Residue Replacements in a Minibinder Directed at a Chloroflexota Response Regulator Domain

A tyrosine on one of the target's helices was the most distinctive residue of the site, offering both an aromatic ring for nonpolar contact and a hydroxyl for hydrogen bonding. The target was a response regulatory domain-containing protein from Chloroflexota, and its partner was a helical minibinder of 81 residues. All structures and effects on binding were computational predictions, and none was measured experimentally.

Target sequence: MMTKTVQALIIDDDAYNVYVMERFLDKENISYVTIGDTSNLEDELDRCEQIDLVLLDLEMPHKDGYEVIDILKERYGDSVPIVACTVHTAEINRARKIGFSGFIAKPLDMDRFSDQISRILSGEEIWEAR

Starting binder sequence: QIIFAKSEELLEAQKAIARSMGKDQSEVEAVERRQEENAGKTFPSVEDAKAHLRRQNPDFSDSQMSVIDVHLHDIAEANAQ

Predicted structure:
């Protein structure tokens, strides 16, 4: 049975990290929208349709991921998992307290990513600092 | 995992990264020569191949090396097929 295409929202300002994430999502047949500049975040979000998960980097120059999470939760509520994807793995406990749905360390692990995403999409929270 | 010495995708990724760093044509050609010197080399894992390429490109950032890692995994998967 063909289901509709899952769509991810990538929020990350590093072009190399975006490239890697897009390649991983392509391998999973997941489509994506990328926001690399959060200076007009709400306008960018207004143009997004049907987001099934958010992959959010915590370190960005205009708004960091902790500022962004409140905007995302207001817009998507609890129905869309919002997962922190970051090199700053010491932030896992803070991310958990603030209301992220999960945490995946960068660099992303090709051998683990398929399982991580599948579990997230099934409603499981992933909290992996390595 | 065995990494073949010739991969056009891996070579082009390294050259693209070098260009994005502002390296001139002679430095991009040096990337190509180093990849040609890798001809015939095999590695027991993607991690070993990545470490080798890190040593050859010590100024690549961690995020740039993540791009390399994607291509090394593609090569490893192709070799396993």
């Amino acid at each position: 049975m063909m289901t509709k295409t899952v769509q991810a929202l990538i929020i990350d300002d590093d072009a190399y990290n975006v490239y890697v994430m897009e390649r991983f999502l392509d391998k999973e047949n997941i489509s994506y929208v990328t926001i690399g500049d959060t200076s007009n975040l709400e306008d960018e979000l207004d143009r997004c349709e049907q987001i099934d998960l958010v992959l959010l980097d915590l370190e960005m120059p205009h708004k960091d991921g902790y500022e962004v999470i409140d905007i995302l939760k207001e817009r998507y509520g609890d129905s869309v998992p919002i997962v922190a994807c970051t090199v700053h793995t010491a932030e896992i406990n803070r991310a958990r307290k603030i209301g992220f749905s999960g945490f995946i360390a960068k660099p992303l692990d090709m051998d683990r990513f398929s399982d991580q995403i599948s579990r997230i999409l099934s409603g499981e929270e992933i909290w992996e600092a390595r | 995992q065995i990494i073949f010495a010739k991969s056009e995708e891996l070579l082009e990724a390294q050259k693209a990264i070098a260009r994005s760093m502002g390296k001139d044509q002679s430095e991009v050609e040096a990337v190509e020569r180093r990849q040609e010197e890798n001809a015939g080399k095999t590695f027991p894992s993607v991690e070993d191949a990545k470490a080798h390429l890190r040593r050859q490109n010590p100024d690549f950032s961690d995020s740039q090396m993540s791009v390399i890692d994607v291509h090394l995994h593609d090569i490893a998967e192709a070799n396993a097929q």

In the starting model, binder helix 4 made most of the contacts. At one end, its S63 and Q64 formed hydrogen bonds to target D14 and Y16, respectively. In the middle, V67 lay against target Y16 and Y19, V70 met target V20, R23 and F24, H71 was hydrogen bonded to target Y19, and H73 rested on target M110. At the far end, D74 formed salt bridges with target R23 and K27, and E77 also paired with K27. From binder helix 1, S20 added a hydrogen bond to target Y16. A script chose the replacements, and each design was built from the running best and compared with it.

Design 1. With S63Q and H73G together, the binder ranked far lower than the starting design. Binder S63 had been hydrogen bonded to target D14 and H73 had touched target M110, but the variant could not be placed reliably on the target. Glutamine may have been too long to reproduce the serine's bond, while glycine removed a side chain and generally weakens helices. Their effects could not be separated, and neither was kept.

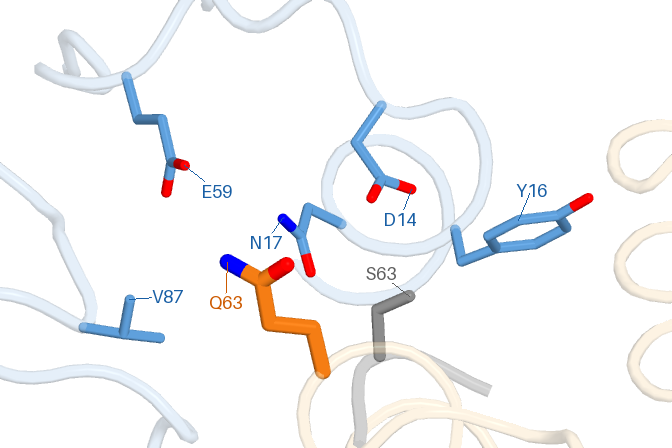
The S63Q replacement near target D14, Y16 and N17, with the old side chain in gray, the new one in orange and target residues in blue. The close-ups each come from a single predicted structure, whose polar contacts are dashed; only those that persist from model to model count as bonds in the text.

Design 2. The single replacement D74E, in helix 4, was predicted to stabilize the complex. Glutamate preserved the aspartate's salt bridges to target R23 and K27 and also lay against K27, although binder V70 lost contact with target V20. The extra methylene probably let the same negative charge reach these long, basic side chains more comfortably while adding some contact surface. This design became the running best.

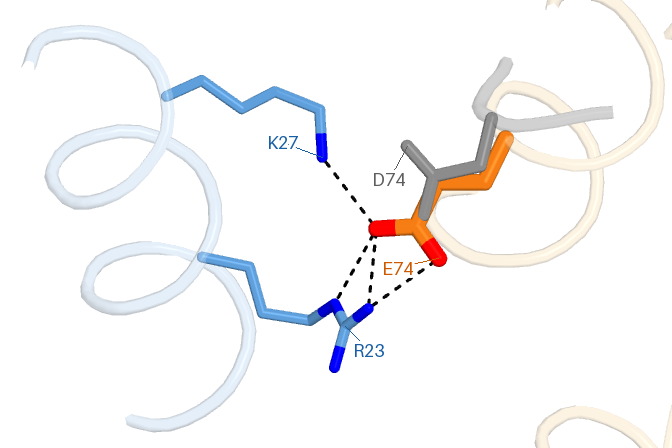
The D74E replacement beside target R23 and K27.

Design 3. When M21I was introduced into helix 1, the modelled interface deteriorated sharply. The methionine had made no persistent contact with the target, and the variant had no dependable binding orientation, so direct contacts did not explain the loss. An effect on the binder's own packing in this sequence was one possibility. The running best retained M21.

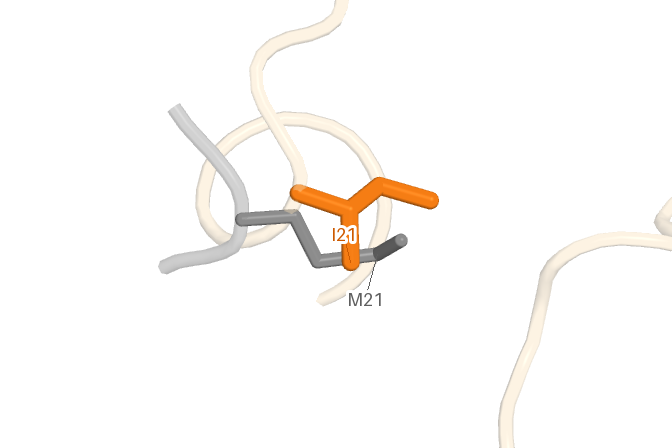
The M21I replacement, with no target residue near enough to be drawn.

Design 4. The combination of I17H, S63D, E74Q and E77N was expected to reduce affinity greatly. In the running best, I17 of helix 1 leaned on target Y16, S63 bonded to target D14, E74 paired with target R23 and K27, and E77 only grazed K27. No credible arrangement emerged for the variant. An aspartate at 63 would face another acid, and neutral amides at 74 and 77 cannot form salt bridges, so a poorer charge match was a plausible cause. All four replacements were discarded.

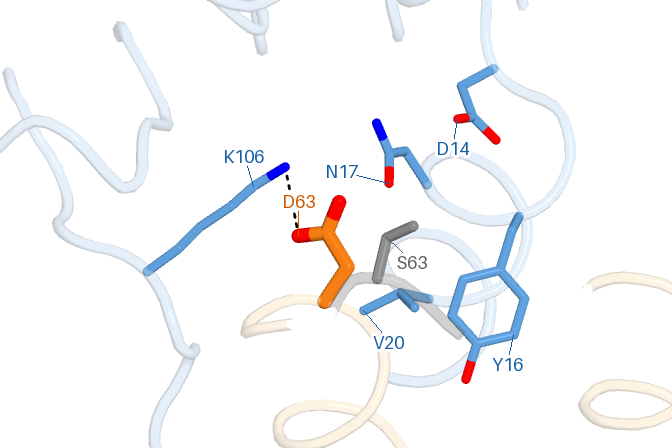
The S63D replacement among target D14, Y16, N17, V20 and K106.

Design 5. Pairing Q35N in helix 2 with L53F in helix 3 gave a design that ranked higher. Neither position engaged the target consistently before or after, which left the gain unexplained by their contacts. The shorter amide or the larger aromatic side chain may have adjusted how the binder's helices fitted together, but neither was tested alone. Both joined E74 in the running best.

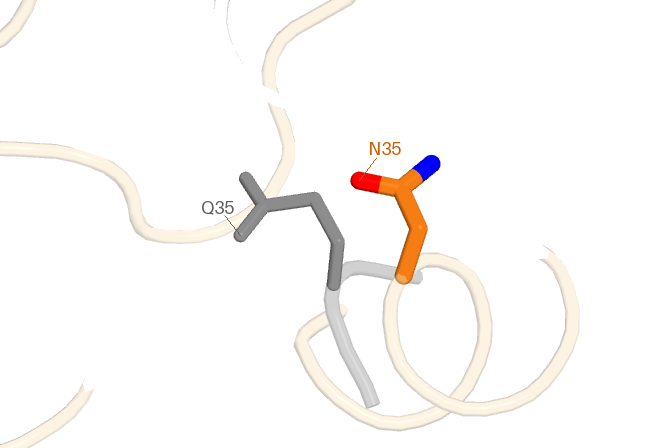
The Q35N replacement, with no target residue within drawing range.

Design 6. The reversion E74D was predicted to destabilize the complex. Aspartate still formed salt bridges with target R23 and K27, but gave up the close side-chain contact that glutamate had made with K27. This mirrored design 2 and supported the inference that reach mattered here even when charge was unchanged. E74 stayed in place.

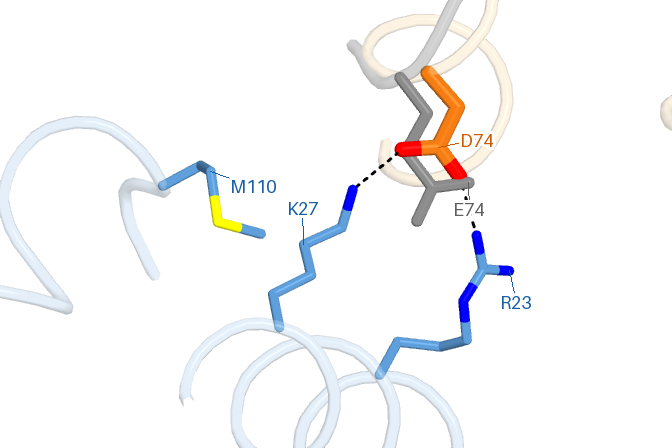
The E74D replacement with target R23, K27 and M110.

Design 7. Four replacements in helix 4, S63I, Q64I, S66V and E74Y, caused the modelled interface to deteriorate severely. Binder S63 and Q64 had supplied hydrogen bonds to target D14 and Y16, S66 had brushed target N17 and V20, and E74 had paired with target R23 and K27. The variant's position on the target was too uncertain to assign contacts. Isoleucine side chains cannot form hydrogen bonds and tyrosine carries no negative charge, so the added nonpolar surface apparently failed to make up for the lost polar pairings. The set was dropped.

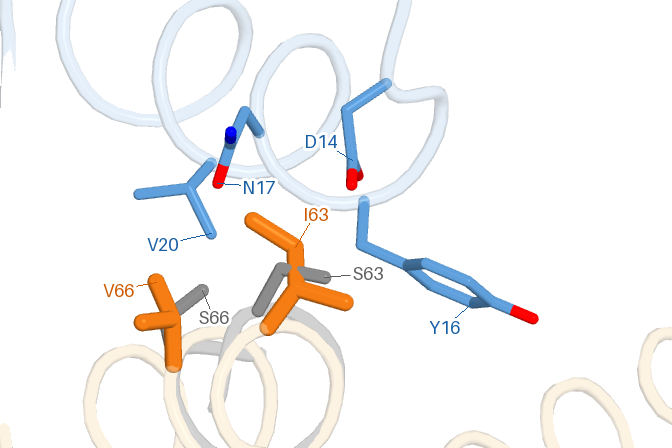
S66V and S63I near target D14, Y16, N17 and V20, with the variant laid onto the earlier design's pose.

Design 8. A binder carrying Q64I and H71W ranked far lower than the running best. Isoleucine at 64 still touched target Y16 but lacked the glutamine's hydrogen bond. Tryptophan at 71 retained both the hydrogen bond and the close contact with target Y19, yet lost the histidine's contact with target R23. Either loss could have contributed, and staying in touch with both tyrosines was evidently insufficient. Neither replacement was carried forward.

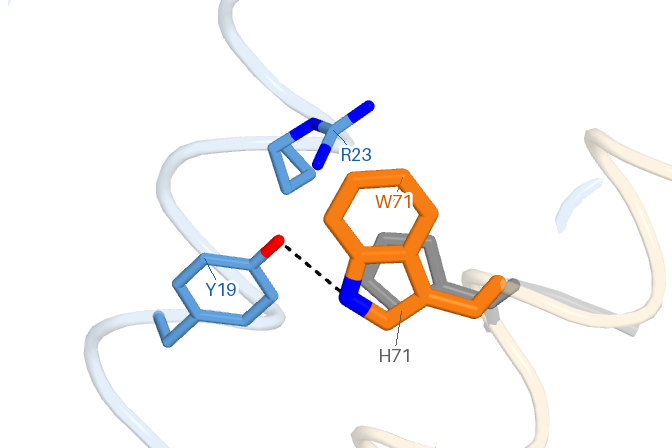
The H71W replacement next to target Y19 and R23.

Design 9. Together, I17L, Q64T, E74K and E77K were predicted to destabilize the complex strongly. Binder I17 and Q64 had both contacted target Y16, while E74 and E77 had formed salt bridges in the patch made by target R23 and K27. The variant yielded no trustworthy model of the bound state. Lysines facing that basic patch would probably be repelled, although the altered shapes beside Y16 may also have mattered. The running best was unchanged.

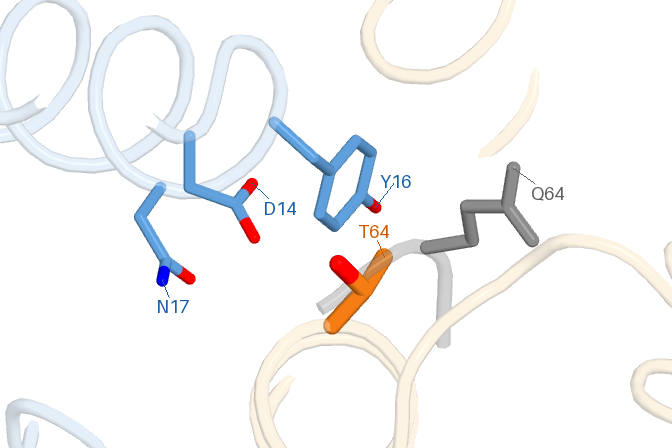
The Q64T replacement near target D14, Y16 and N17.

Design 10. The replacements A18F, S20D and M21I in helix 1, with A78E in helix 4, were expected to enhance affinity. Aspartate at 20 kept the serine's hydrogen bond to target Y16 and also settled against that residue, whereas the other three positions had no lasting target contact before or after. Elsewhere, binder E9 gained a salt bridge to target R23, and E77 lost its bridge to target K27. Helix 1 may have become better seated, though no single replacement could be credited. M21I had been very costly alone in design 3, which suggested that its effect depended on the surrounding sequence or was outweighed here. All four entered the running best.

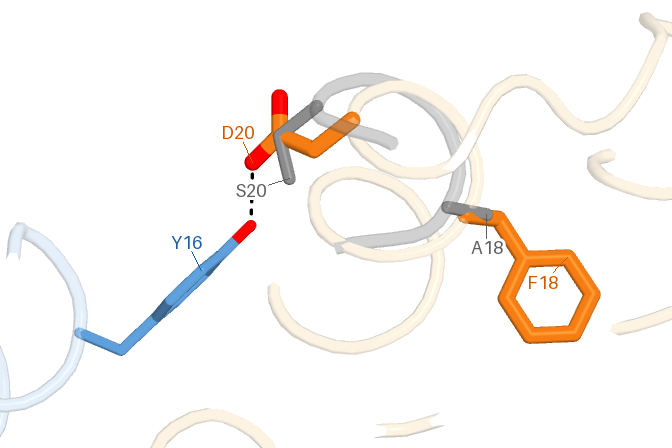
The S20D and A18F replacements, shown with target Y16.

Design 11. With D20M, V67Y, V70D and H71D, the modelled interface deteriorated greatly. Binder D20 had bonded to target Y16, while V67, V70 and H71 had together covered target Y16, Y19, V20, R23 and F24. The variant could not be positioned with any certainty. Tyrosine may have crowded the space at 67, and aspartates at 70 and 71 would have brought charge against a largely nonpolar surface, where shedding water is costly. None of the replacements was retained.

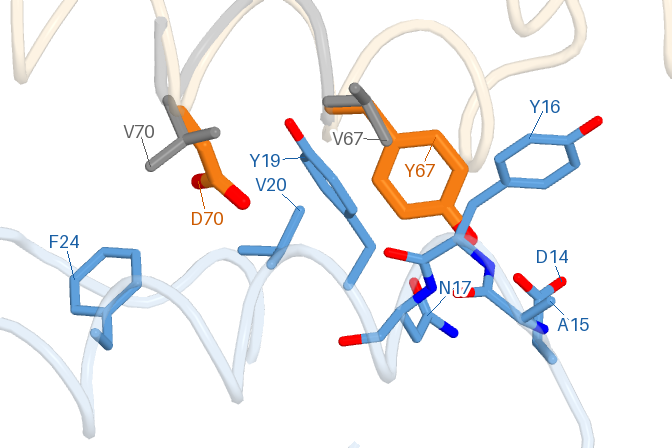
V67Y and V70D near target Y16, Y19, V20 and F24, with the variant superimposed on the earlier design's pose.

Design 12. S63N alone left the ranking essentially unchanged. Asparagine maintained the hydrogen bond to target D14 and fitted against both D14 and Y16, while binder E77 regained its salt bridge to target K27. The position thus appeared to accept another small, neutral, polar side chain, but the added contacts brought no clear benefit. The running best kept S63.

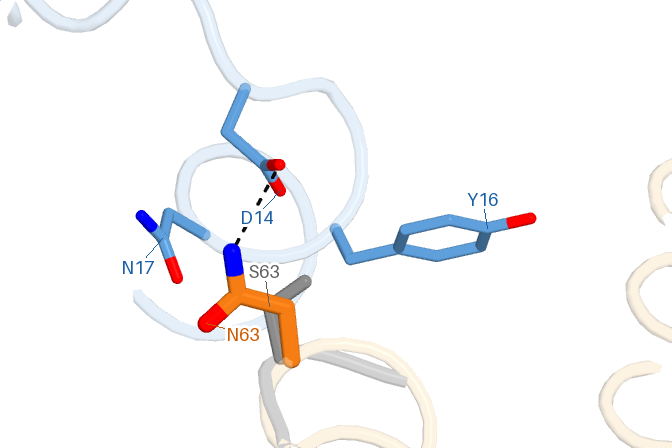
The S63N replacement beside target D14, Y16 and N17.

Design 13. When S63M was combined with Q64I, a large reduction in affinity was expected. The original side chains had been hydrogen bonded to target D14 and Y16, and with nonpolar ones in their place the binding geometry was unresolved. Set beside the tolerated asparagine of design 12, this suggested that this end of helix 4 depended on polar groups to locate it on the target. The pair was set aside.

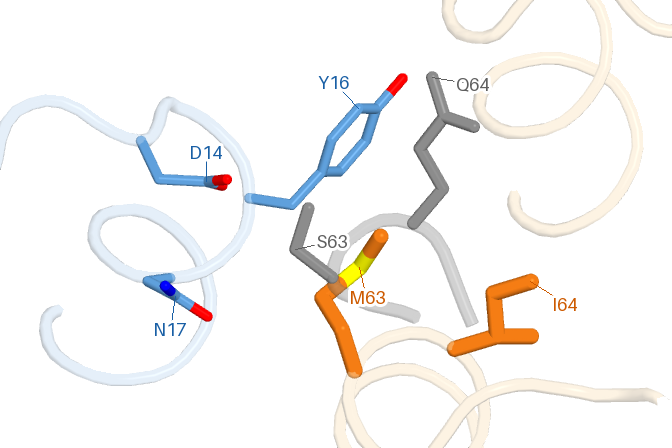
The S63M and Q64I replacements with target D14, Y16 and N17.

Design 14. Combining E9N, S63H, Q64W and V67I produced a design that ranked far lower. Previously, binder E9 had paired with target R23, S63 and Q64 had bonded to target D14 and Y16, and V67 had sat against target Y16 and Y19. No reliable complex was obtained for the variant. Removing the charge at 9 while enlarging three neighbouring interface residues may have cost a salt bridge and caused crowding, but the individual contributions were unknown. The running best stood.

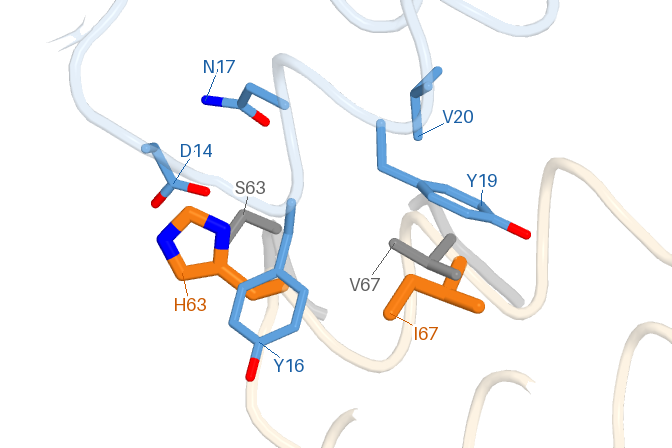
S63H and V67I near target D14, Y16, Y19 and V20, with the variant overlaid on the earlier design's pose.

Design 15. On its own, Q64V was predicted to destabilize the complex. Valine remained against target Y16 but lost the hydrogen bond, and binder I17 and D20 no longer fitted closely against that tyrosine. Glutamine therefore seemed to help organize the cluster around Y16 as well as bonding to it. That reading agreed with the poor results of the combined designs containing isoleucine, threonine or tryptophan here. Q64 was retained.

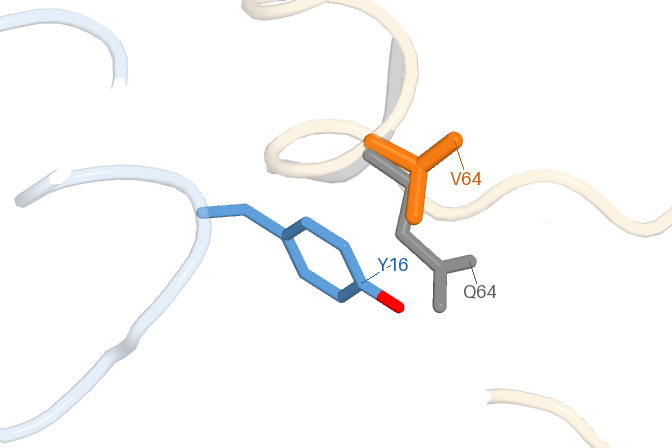
The Q64V replacement beside target Y16.

Design 16. With V67I as the only replacement, the modelled interface deteriorated. Isoleucine contacted target Y16 and Y19 as valine had, but farther along helix 4, E74 lost its salt bridge to target K27 while E77 gained one. The additional carbon may have nudged the helix away from its preferred seating, a reminder that a conservative change can have effects two turns away. V67 was kept.

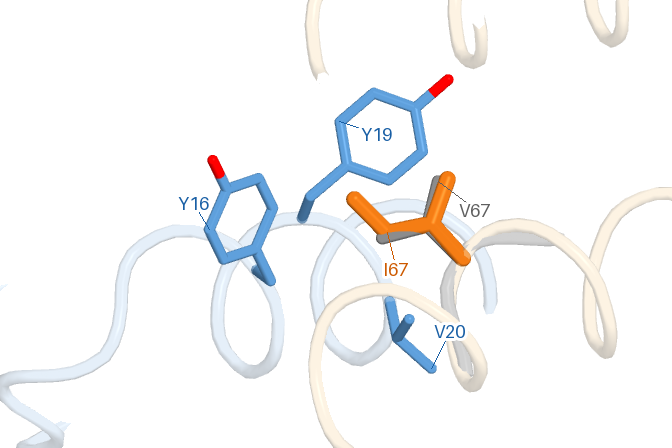
The V67I replacement with target Y16, Y19 and V20.

The best design overall was design 10, which carried A18F, S20D, M21I, Q35N, L53F, D74E and A78E. It ranked far higher than the starting binder, and its interface was predicted with confidence.

Final binder sequence: QIIFAKSEELLEAQKAIFRDIGKDQSEVEAVERRNEENAGKTFPSVEDAKAHFRRQNPDFSDSQMSVIDVHLHEIAEENAQ

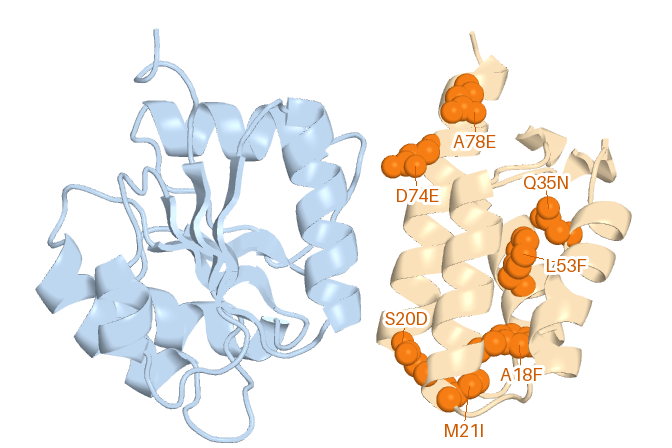
The whole final complex, with the target in pale blue, the binder in pale orange and the side chains that differ from the start as orange spheres.

Taken together, the predictions favored a binder that surrounded target Y16 from two helices, with I17 and D20 on helix 1 and Q64 and V67 on helix 4. Single replacements gave the clearest guidance: a small, neutral hydrogen-bonding residue, serine or asparagine, at 63 opposite target D14; glutamine at 64; compact valine at 67; and glutamate in preference to aspartate at 74, facing target R23 and K27. The final model also placed nonpolar V70 against target V20, R23 and F24, H71 against target Y19 and R23, H73 and E77 against target M110, and acidic E9 beside target R23, although these positions were varied only in combination.

The predictions disfavored giving up the hydrogen bond at 64 or adding bulk at 67. On the weaker evidence of combined replacements, they also argued against large, nonpolar or acidic residues at 63, acids at 70 and 71, glycine at 73, and neutral or positive residues opposite the target's basic patch. Positions without direct target contacts moved the ranking in both directions, so their replacements were best judged in the context of the whole binder.